# Swapping side chains on a minibinder for a DUF4258 protein

The target is a DUF4258 domain-containing protein from Planctomycetales.

Target sequence: MQVIWNYEPGENVAHIEEHGLTVEDVEFVLENYESEGISHSSHRPCVFGYTPDQVYIIVVYDPIDENTVYPITAYEVAEP

Starting binder: MSEAERKKARLAEIIKRAFEGEFPDFREEIEAALREAIVAVGKERPALGRRFARKKQDFSKAFDEGDLDTVEVVLYGVQGLIRQ

The predicted pose of the binder on its target:
């Protein structure tokens, strides 16, 4: 799986970092998620999982192609 | 039930109603309920109250930016805090 990151201000890396998360956190969860869902707001796919530091997060993303995703946002949420 | 628990319960109910309807229309109601929870929780557990305050900040900013996916995931985070 390839993950697209835009490091310009106001782009997806900035959004991730504003929430106290890193590129590594999001990539780990995209590869090692516990469950899947669909965003209510945009109908984008999302995944839920633990970061390497054991923080449970949601990652909302755009599927670009069968092996490539673009993360939209991520945030800490309660474990199920 | 303590004031903190009542305010958390009210906030939870409002968020549930928002997801059953059009949650962007509930912005003011959610922000008001968050302010009440921040104060009530903060009296008993200051650190937890500050976590609710950070959630309100994230919620309001995401709304101001029109970032509805982030608004939605912040609400999931608020639901998690309510359970603590």
């Amino acid at each position: 799986m390839q993950v697209i990151w835009n490091y310009e201000p106001g782009e997806n890396v900035a959004h991730i970092e504003e929430h106290g998360l890193t590129v590594e956190d999001v990539e780990f969860v995209l590869e090692n998620y516990e469950s899947e869902g669909i965003s209510h707001s945009s109908h984008r796919p999302c995944v839920f999982g633990y970061t390497p530091d054991q923080v449970y997060i949601i990652v909302v993303y755009d599927p670009i192609d069968e092996n490539t995703v673009y993360p939209i946002t991520a945030y800490e949420v309660a474990e199920p | 039930m303590s004031e903190a628990e009542r305010k958390k319960a009210r906030l939870a109910e409002i968020i549930k109603r928002a997801f059953e309807g059009e949650f962007p229309d509930f912005r003011e109601e959610i922000e008001a309920a968050l302010r009440e929870a921040i104060v009530a929780v903060g009296k008993e557990r200051p650190a937890l109250g500050r976590r609710f305050a950070r959630k309100k900040q994230d919620f309001s900013k995401a709304f101001d930016e029109g970032d509805l996916d982030t608004v939605e995931v912040v609400l999931y985070g608020v639901q998690g805090l309510i359970r603590q």

Every structure and outcome here is a computed prediction, untested by experiment.

Trial 1. Problem: Binder Asp69 hydrogen-bonds to target Ser39 and Ser42, salt-bridges Arg44 and rests against Val60; binder Gly80 grazes target Ala78. Is D69L+G80I a gain or a loss for binding? Solution: A large predicted loss. No reliable binding arrangement emerges. Leucine cannot replace aspartate's polar bonds, a plausible cause, though either swap could contribute.

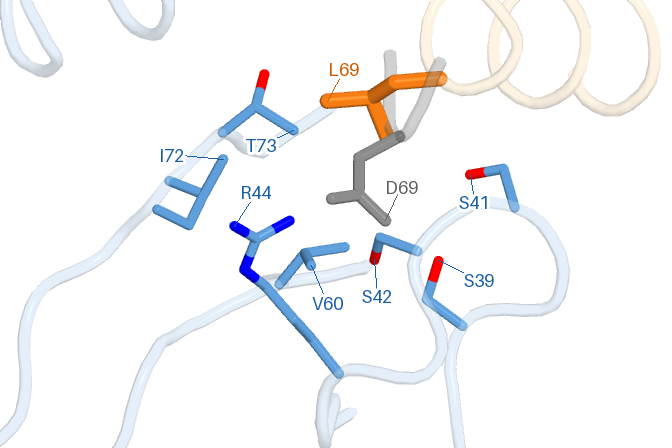
D69L (old side chain gray, new orange) with target Ser39, Ser42, Arg44 and Val60 among the residues in blue. Here and below, any dashes link polar atoms that lie close in one sampled model; only those that persist from model to model count as bonds in the text.

Trial 2. Problem: Binder Glu72 hydrogen-bonds to target Ser39, Ser41 and the backbone of His40 and Ser41. Might E72S bind more poorly? Solution: Yes, far poorer binding is expected. The binder's placement becomes uncertain, probably because serine is too short to sustain that network.

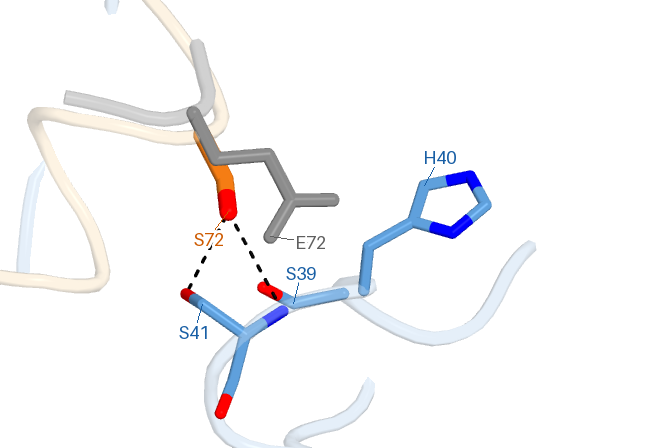
E72S beside target Ser39, His40 and Ser41.

Trial 3. Problem: Binder Lys55 leans on target Tyr75, binder Leu68 makes a backbone hydrogen bond to target Ser41, and binder Glu72 grips that same loop. What's the likely effect of K55L+L68V+E72I? Solution: Likely a large loss in binding. No dependable complex appears. Losing Glu72 may be enough, as trial 2 suggests.

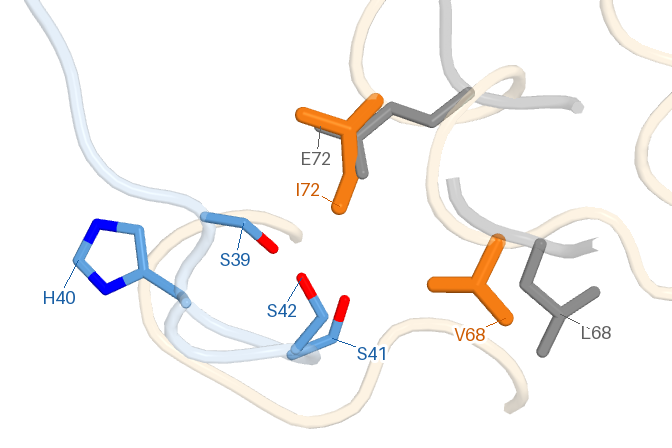
E72I and L68V beside target Ser39, His40, Ser41 and Ser42.

Trial 4. Problem: Binder Asp58 touches and hydrogen-bonds to target Tyr75. Can D58E be regarded as beneficial? Solution: No, it is predicted to be detrimental. Glutamate keeps both interactions and some contacts form elsewhere, but binder Arg54 loses its hydrogen bond to target Glu18's backbone. The longer side chain may nudge the binder's third helix.

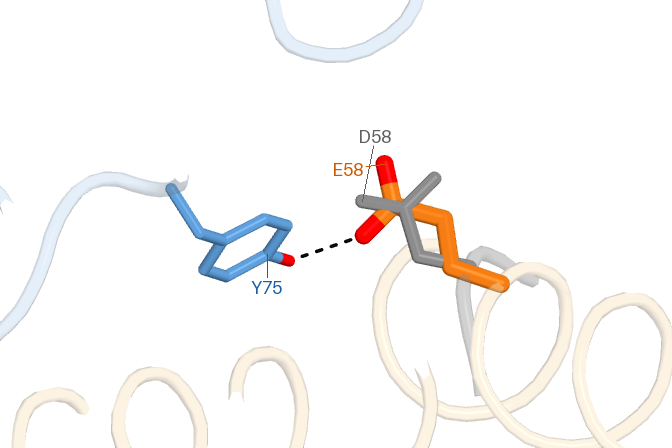
D58E beside target Tyr75.

Trial 5. Problem: Binder Phe23 and Val74 sit against target His40 and Tyr75 respectively; binder Phe19 has no steady target partner. Is binding with F19L+F23Y+V74F stronger or weaker? Solution: Much weaker, by prediction. The interface cannot be placed reliably. Phenylalanine may crowd Tyr75, but the swaps' effects cannot be separated.

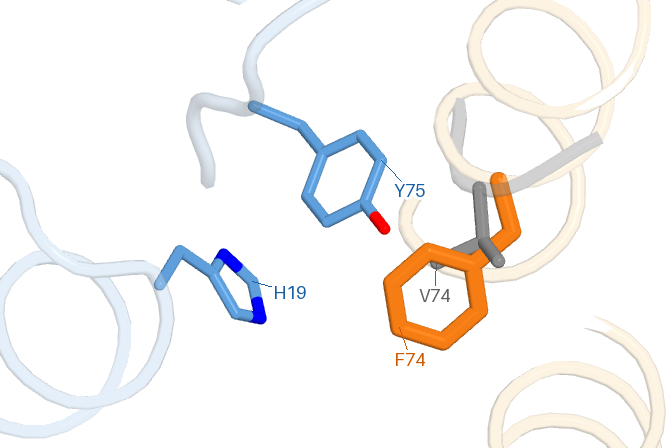
V74F beside target His19 and Tyr75.

Trial 6. Problem: Binder Thr70 hydrogen-bonds to target Thr73, binder Val73 nestles against target Ile58 and Tyr75, and binder Phe19 lacks a lasting contact. Would you call F19I+T70K+V73I a gain or a loss? Solution: A large loss in modelled binding. No clear docking emerges. Larger residues may fit poorly against the target's strands, though no swap is isolated.

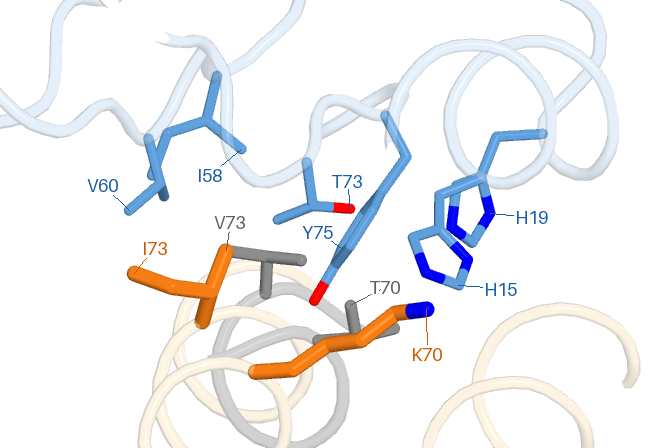
V73I and T70K near target Ile58, Thr73 and Tyr75.

Trial 7. Problem: Binder Asp69 pairs its negative charge with target Arg44. Might D69Y weaken binding? Solution: Yes, a steep drop is expected. The complex is left uncertain. With leucine also faring badly in trial 1, this site seems to need a compact acid.

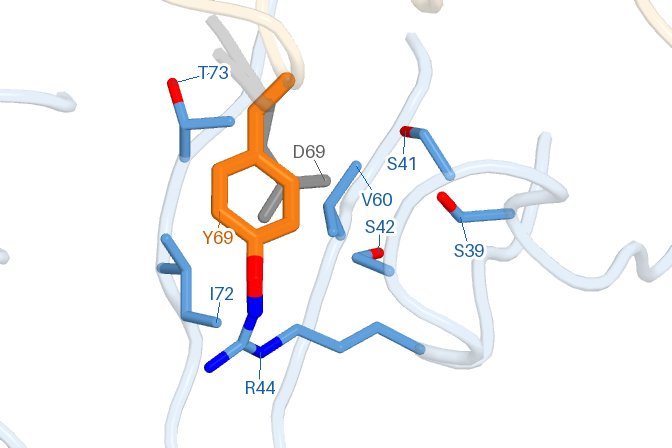
D69Y near target Ser39, Ser42, Arg44 and Val60.

Trial 8. Problem: Binder Arg83, at the end of the fourth helix, brushes target Ala78 and Glu79. What's the likely effect of R83E? Solution: Likely a gain in binding, and the swap is carried forward. Glu83 only skims Ala78, so the contacts don't explain the improvement.

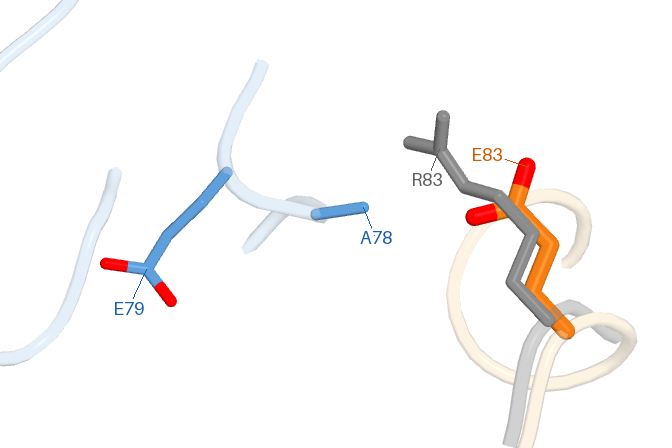
R83E beside target Ala78 and Glu79.

Trial 9. Problem: Binder Val74 lies against target Tyr75. Can V74I be expected to benefit the best design so far? Solution: No, it is computed to be strongly detrimental. Isoleucine still meets Tyr75, and binder Asp69 gains a hydrogen bond to target Ser41. These contacts leave the loss unexplained.

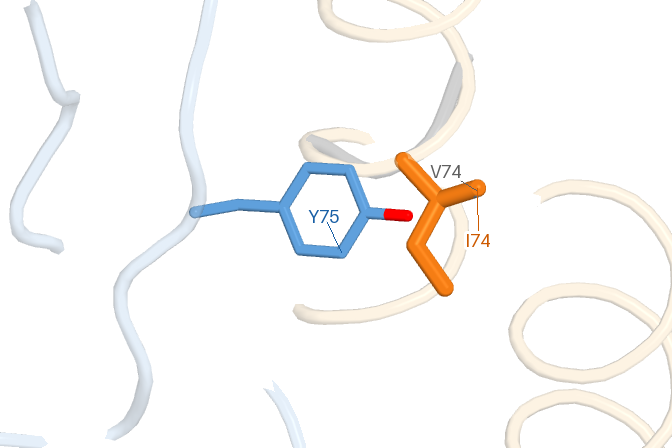
V74I beside target Tyr75.

Trial 10. Problem: Binder Gly80 lightly touches target Ala78. Pick the word for G80A's binding: stronger or weaker? Solution: Weaker, as modelled. Alanine presses against target Val77 and Ala78, so added contact need not help. Perhaps glycine's lack of a side chain lets this loop sit more comfortably.

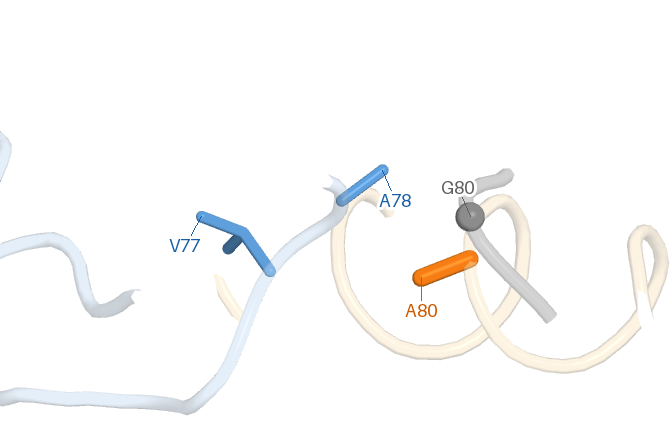
G80A beside target Val77 and Ala78.

Trial 11. Problem: Binder Arg54 hydrogen-bonds to target Glu18's backbone; binder Phe63 makes no regular target contact. Is R54K+F63L a gain or a loss? Solution: A predicted gain, and both swaps join R83E. Lysine preserves the bond, while binder Phe23 and Lys55 ease away from target Ser41 and Tyr75 respectively. The contacts offer no clear reason, and neither swap earns sole credit.

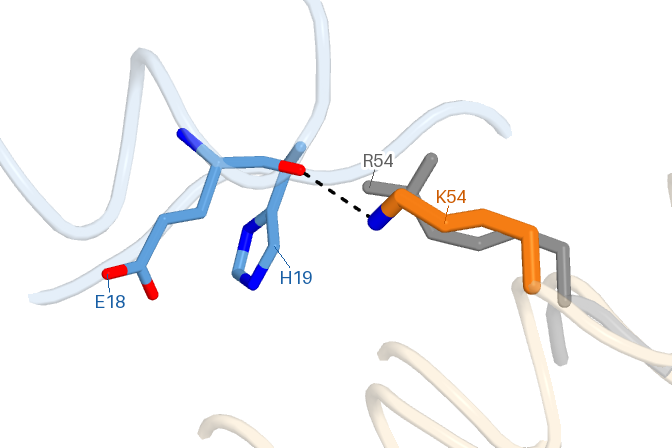
R54K beside target Glu18 and His19.

Trial 12. Problem: Binder Asp58 still hydrogen-bonds to target Tyr75. Might D58A bind more poorly? Solution: Yes, much poorer binding is expected. The binder finds no convincing position. Alanine removes the bonding group; alongside D58E, this suggests that both chemistry and reach matter.

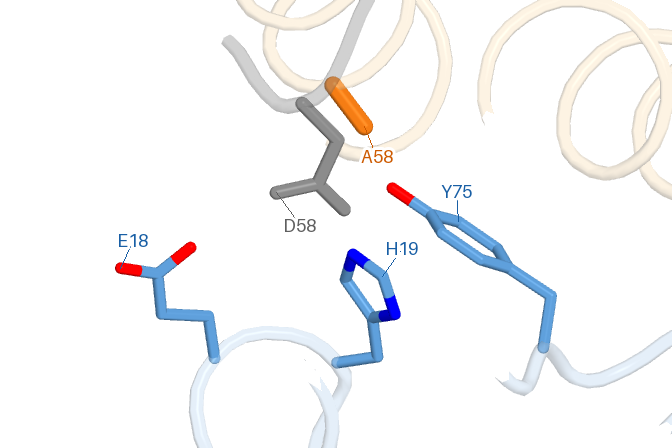
D58A near target Glu18, His19 and Tyr75.

Trial 13. Problem: Binder Phe23 grazes target His40 and Ser41, binder Glu65 brushes target His15, and binder Val74 meets target Tyr75. What's the likely effect of F23E+E65M+V74E? Solution: Likely a severe loss in binding. No trustworthy interface emerges. Burying a charge against Tyr75 could be costly, though the other swaps may share the blame.

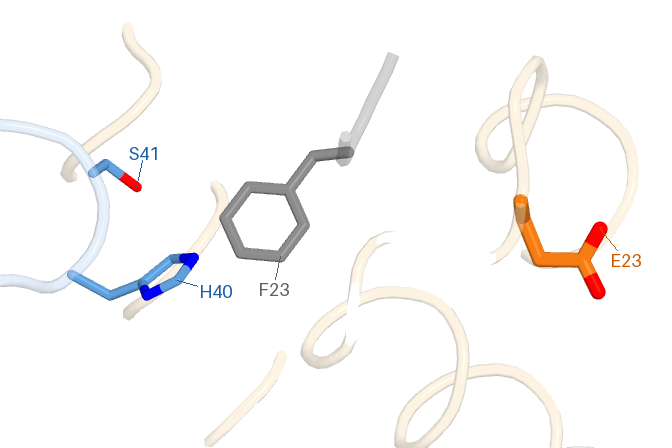
F23E, with the variant overlaid on the earlier design's pose, beside target His40 and Ser41.

Trial 14. Problem: Binder Val74 keeps its contact with target Tyr75. Can V74I be beneficial with R54K+F63L in place? Solution: No, it is again predicted to be strongly detrimental. Isoleucine retains the contact, and binder Val73 gains one with target Thr73. A tight size limit is possible, but the contacts don't show it.

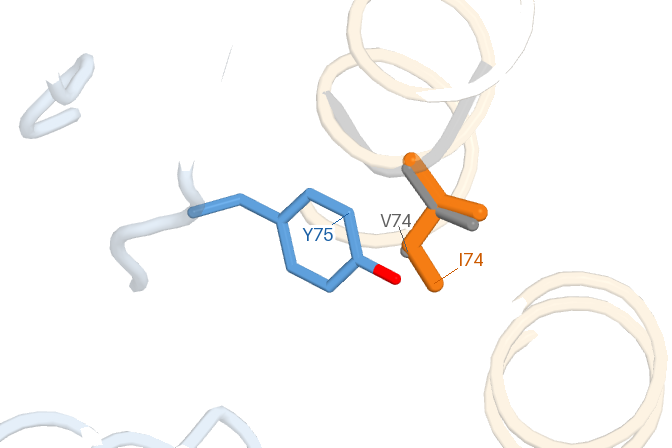
V74I next to target Tyr75.

Trial 15. Problem: Binder Val74 offers target Tyr75 a nonpolar surface. Does V74N make binding stronger or weaker? Solution: Far weaker, the prediction says. The docking becomes unreliable. Asparagine is near valine's size but polar, suggesting that hydrophobic character matters as well as shape.

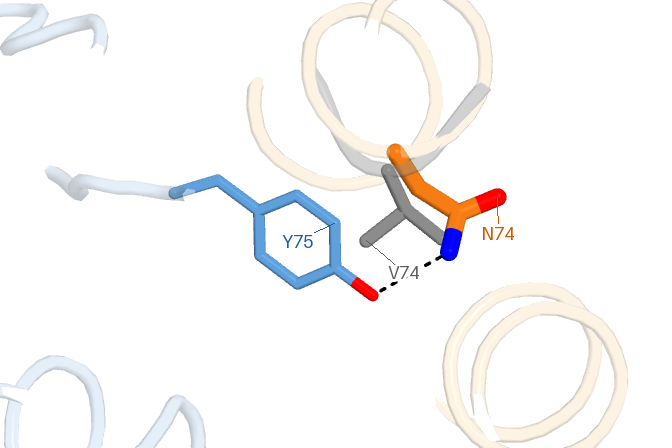
V74N beside target Tyr75.

Trial 16. Problem: Binder Leu63 has no steady target partner, while binder Val74 meets target Tyr75 and binder Gly80 skims target Ala78. Is L63M+V74I+G80A a gain or a loss? Solution: A large computed loss. Binder Ile74 and Lys55 contact Tyr75 and binder Ala80 meets Ala78, but binder Lys54 loses its bond to target Glu18. V74I and G80A each hurt alone, so they probably contribute here.

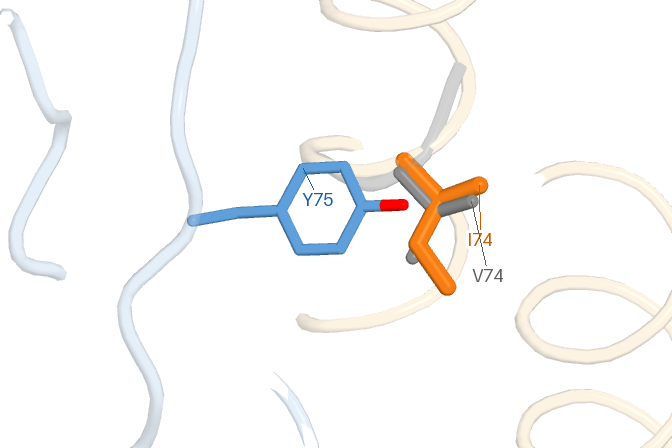
V74I with target Tyr75.

Trial 17. Problem: Binder Pro24 and Arg35, in the second helix, make no lasting target contact; binder Lys55 just brushes target Tyr75. Might P24E+R35E+K55A bind more poorly? Solution: No, it is expected to bind better, and all three swaps stay. Ala55 still brushes Tyr75, and neither glutamate steadily touches the target. Binder Phe19 gains a backbone hydrogen bond to target His40, binder Arg51 salt-bridges target Glu76, and binder Val73 meets target Thr73, while binder Tyr76 leaves target Val77. The interface may have resettled, but no single swap can be credited.

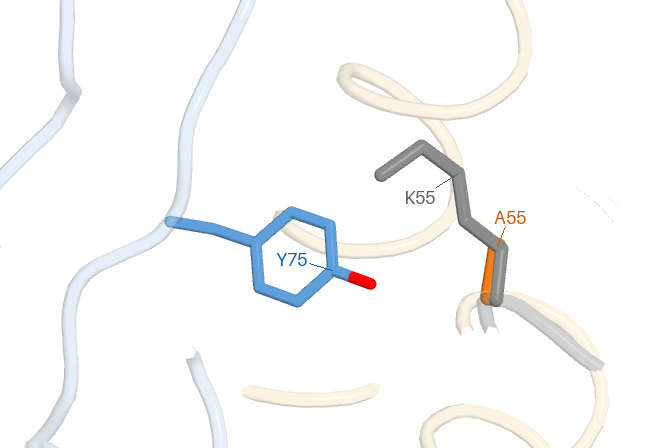
K55A beside target Tyr75.

The overall best design carries P24E+R35E+R54K+K55A+F63L+R83E. It has a confidently modelled interface and is predicted to bind far better than the start.

Final binder: MSEAERKKARLAEIIKRAFEGEFEDFREEIEAALEEAIVAVGKERPALGRRFAKAKQDFSKALDEGDLDTVEVVLYGVQGLIEQ

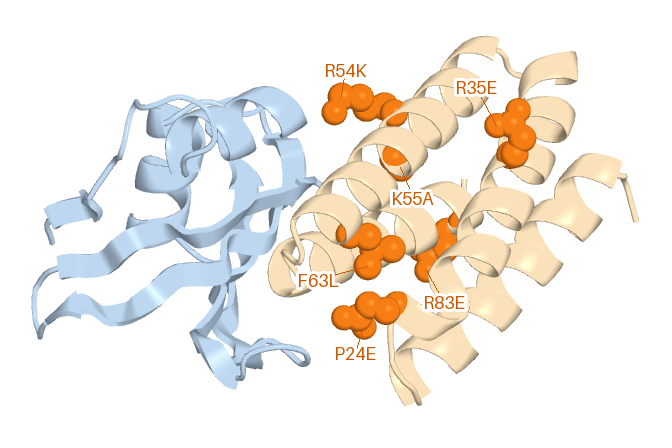
The final complex, with the target pale blue, the binder pale orange and side chains that differ from the start as orange spheres.

What does this target want? The predictions favor two acids on the binder's fourth helix: Asp69 for target Ser39, Ser42 and Arg44, and Glu72 for target Ser39, His40 and Ser41. Target Tyr75 is best served by the binder's short, acidic Asp58 and small, nonpolar Val74.

Around these, binder Val73 and Tyr76 cover target Ile58, and binder Thr70 bonds to target Thr73. Binder Lys54 and Lys61 engage target Glu18, binder Glu65 bonds to target His15, and binder Arg51 pairs with target Glu76. None of these supporting positions is tested alone.

On the binder, the predictions argue against removing the acids at 58, 69 and 72, lengthening Asp58, enlarging Gly80 or replacing Val74, even with isoleucine. The favored designs keep that core and change its surroundings.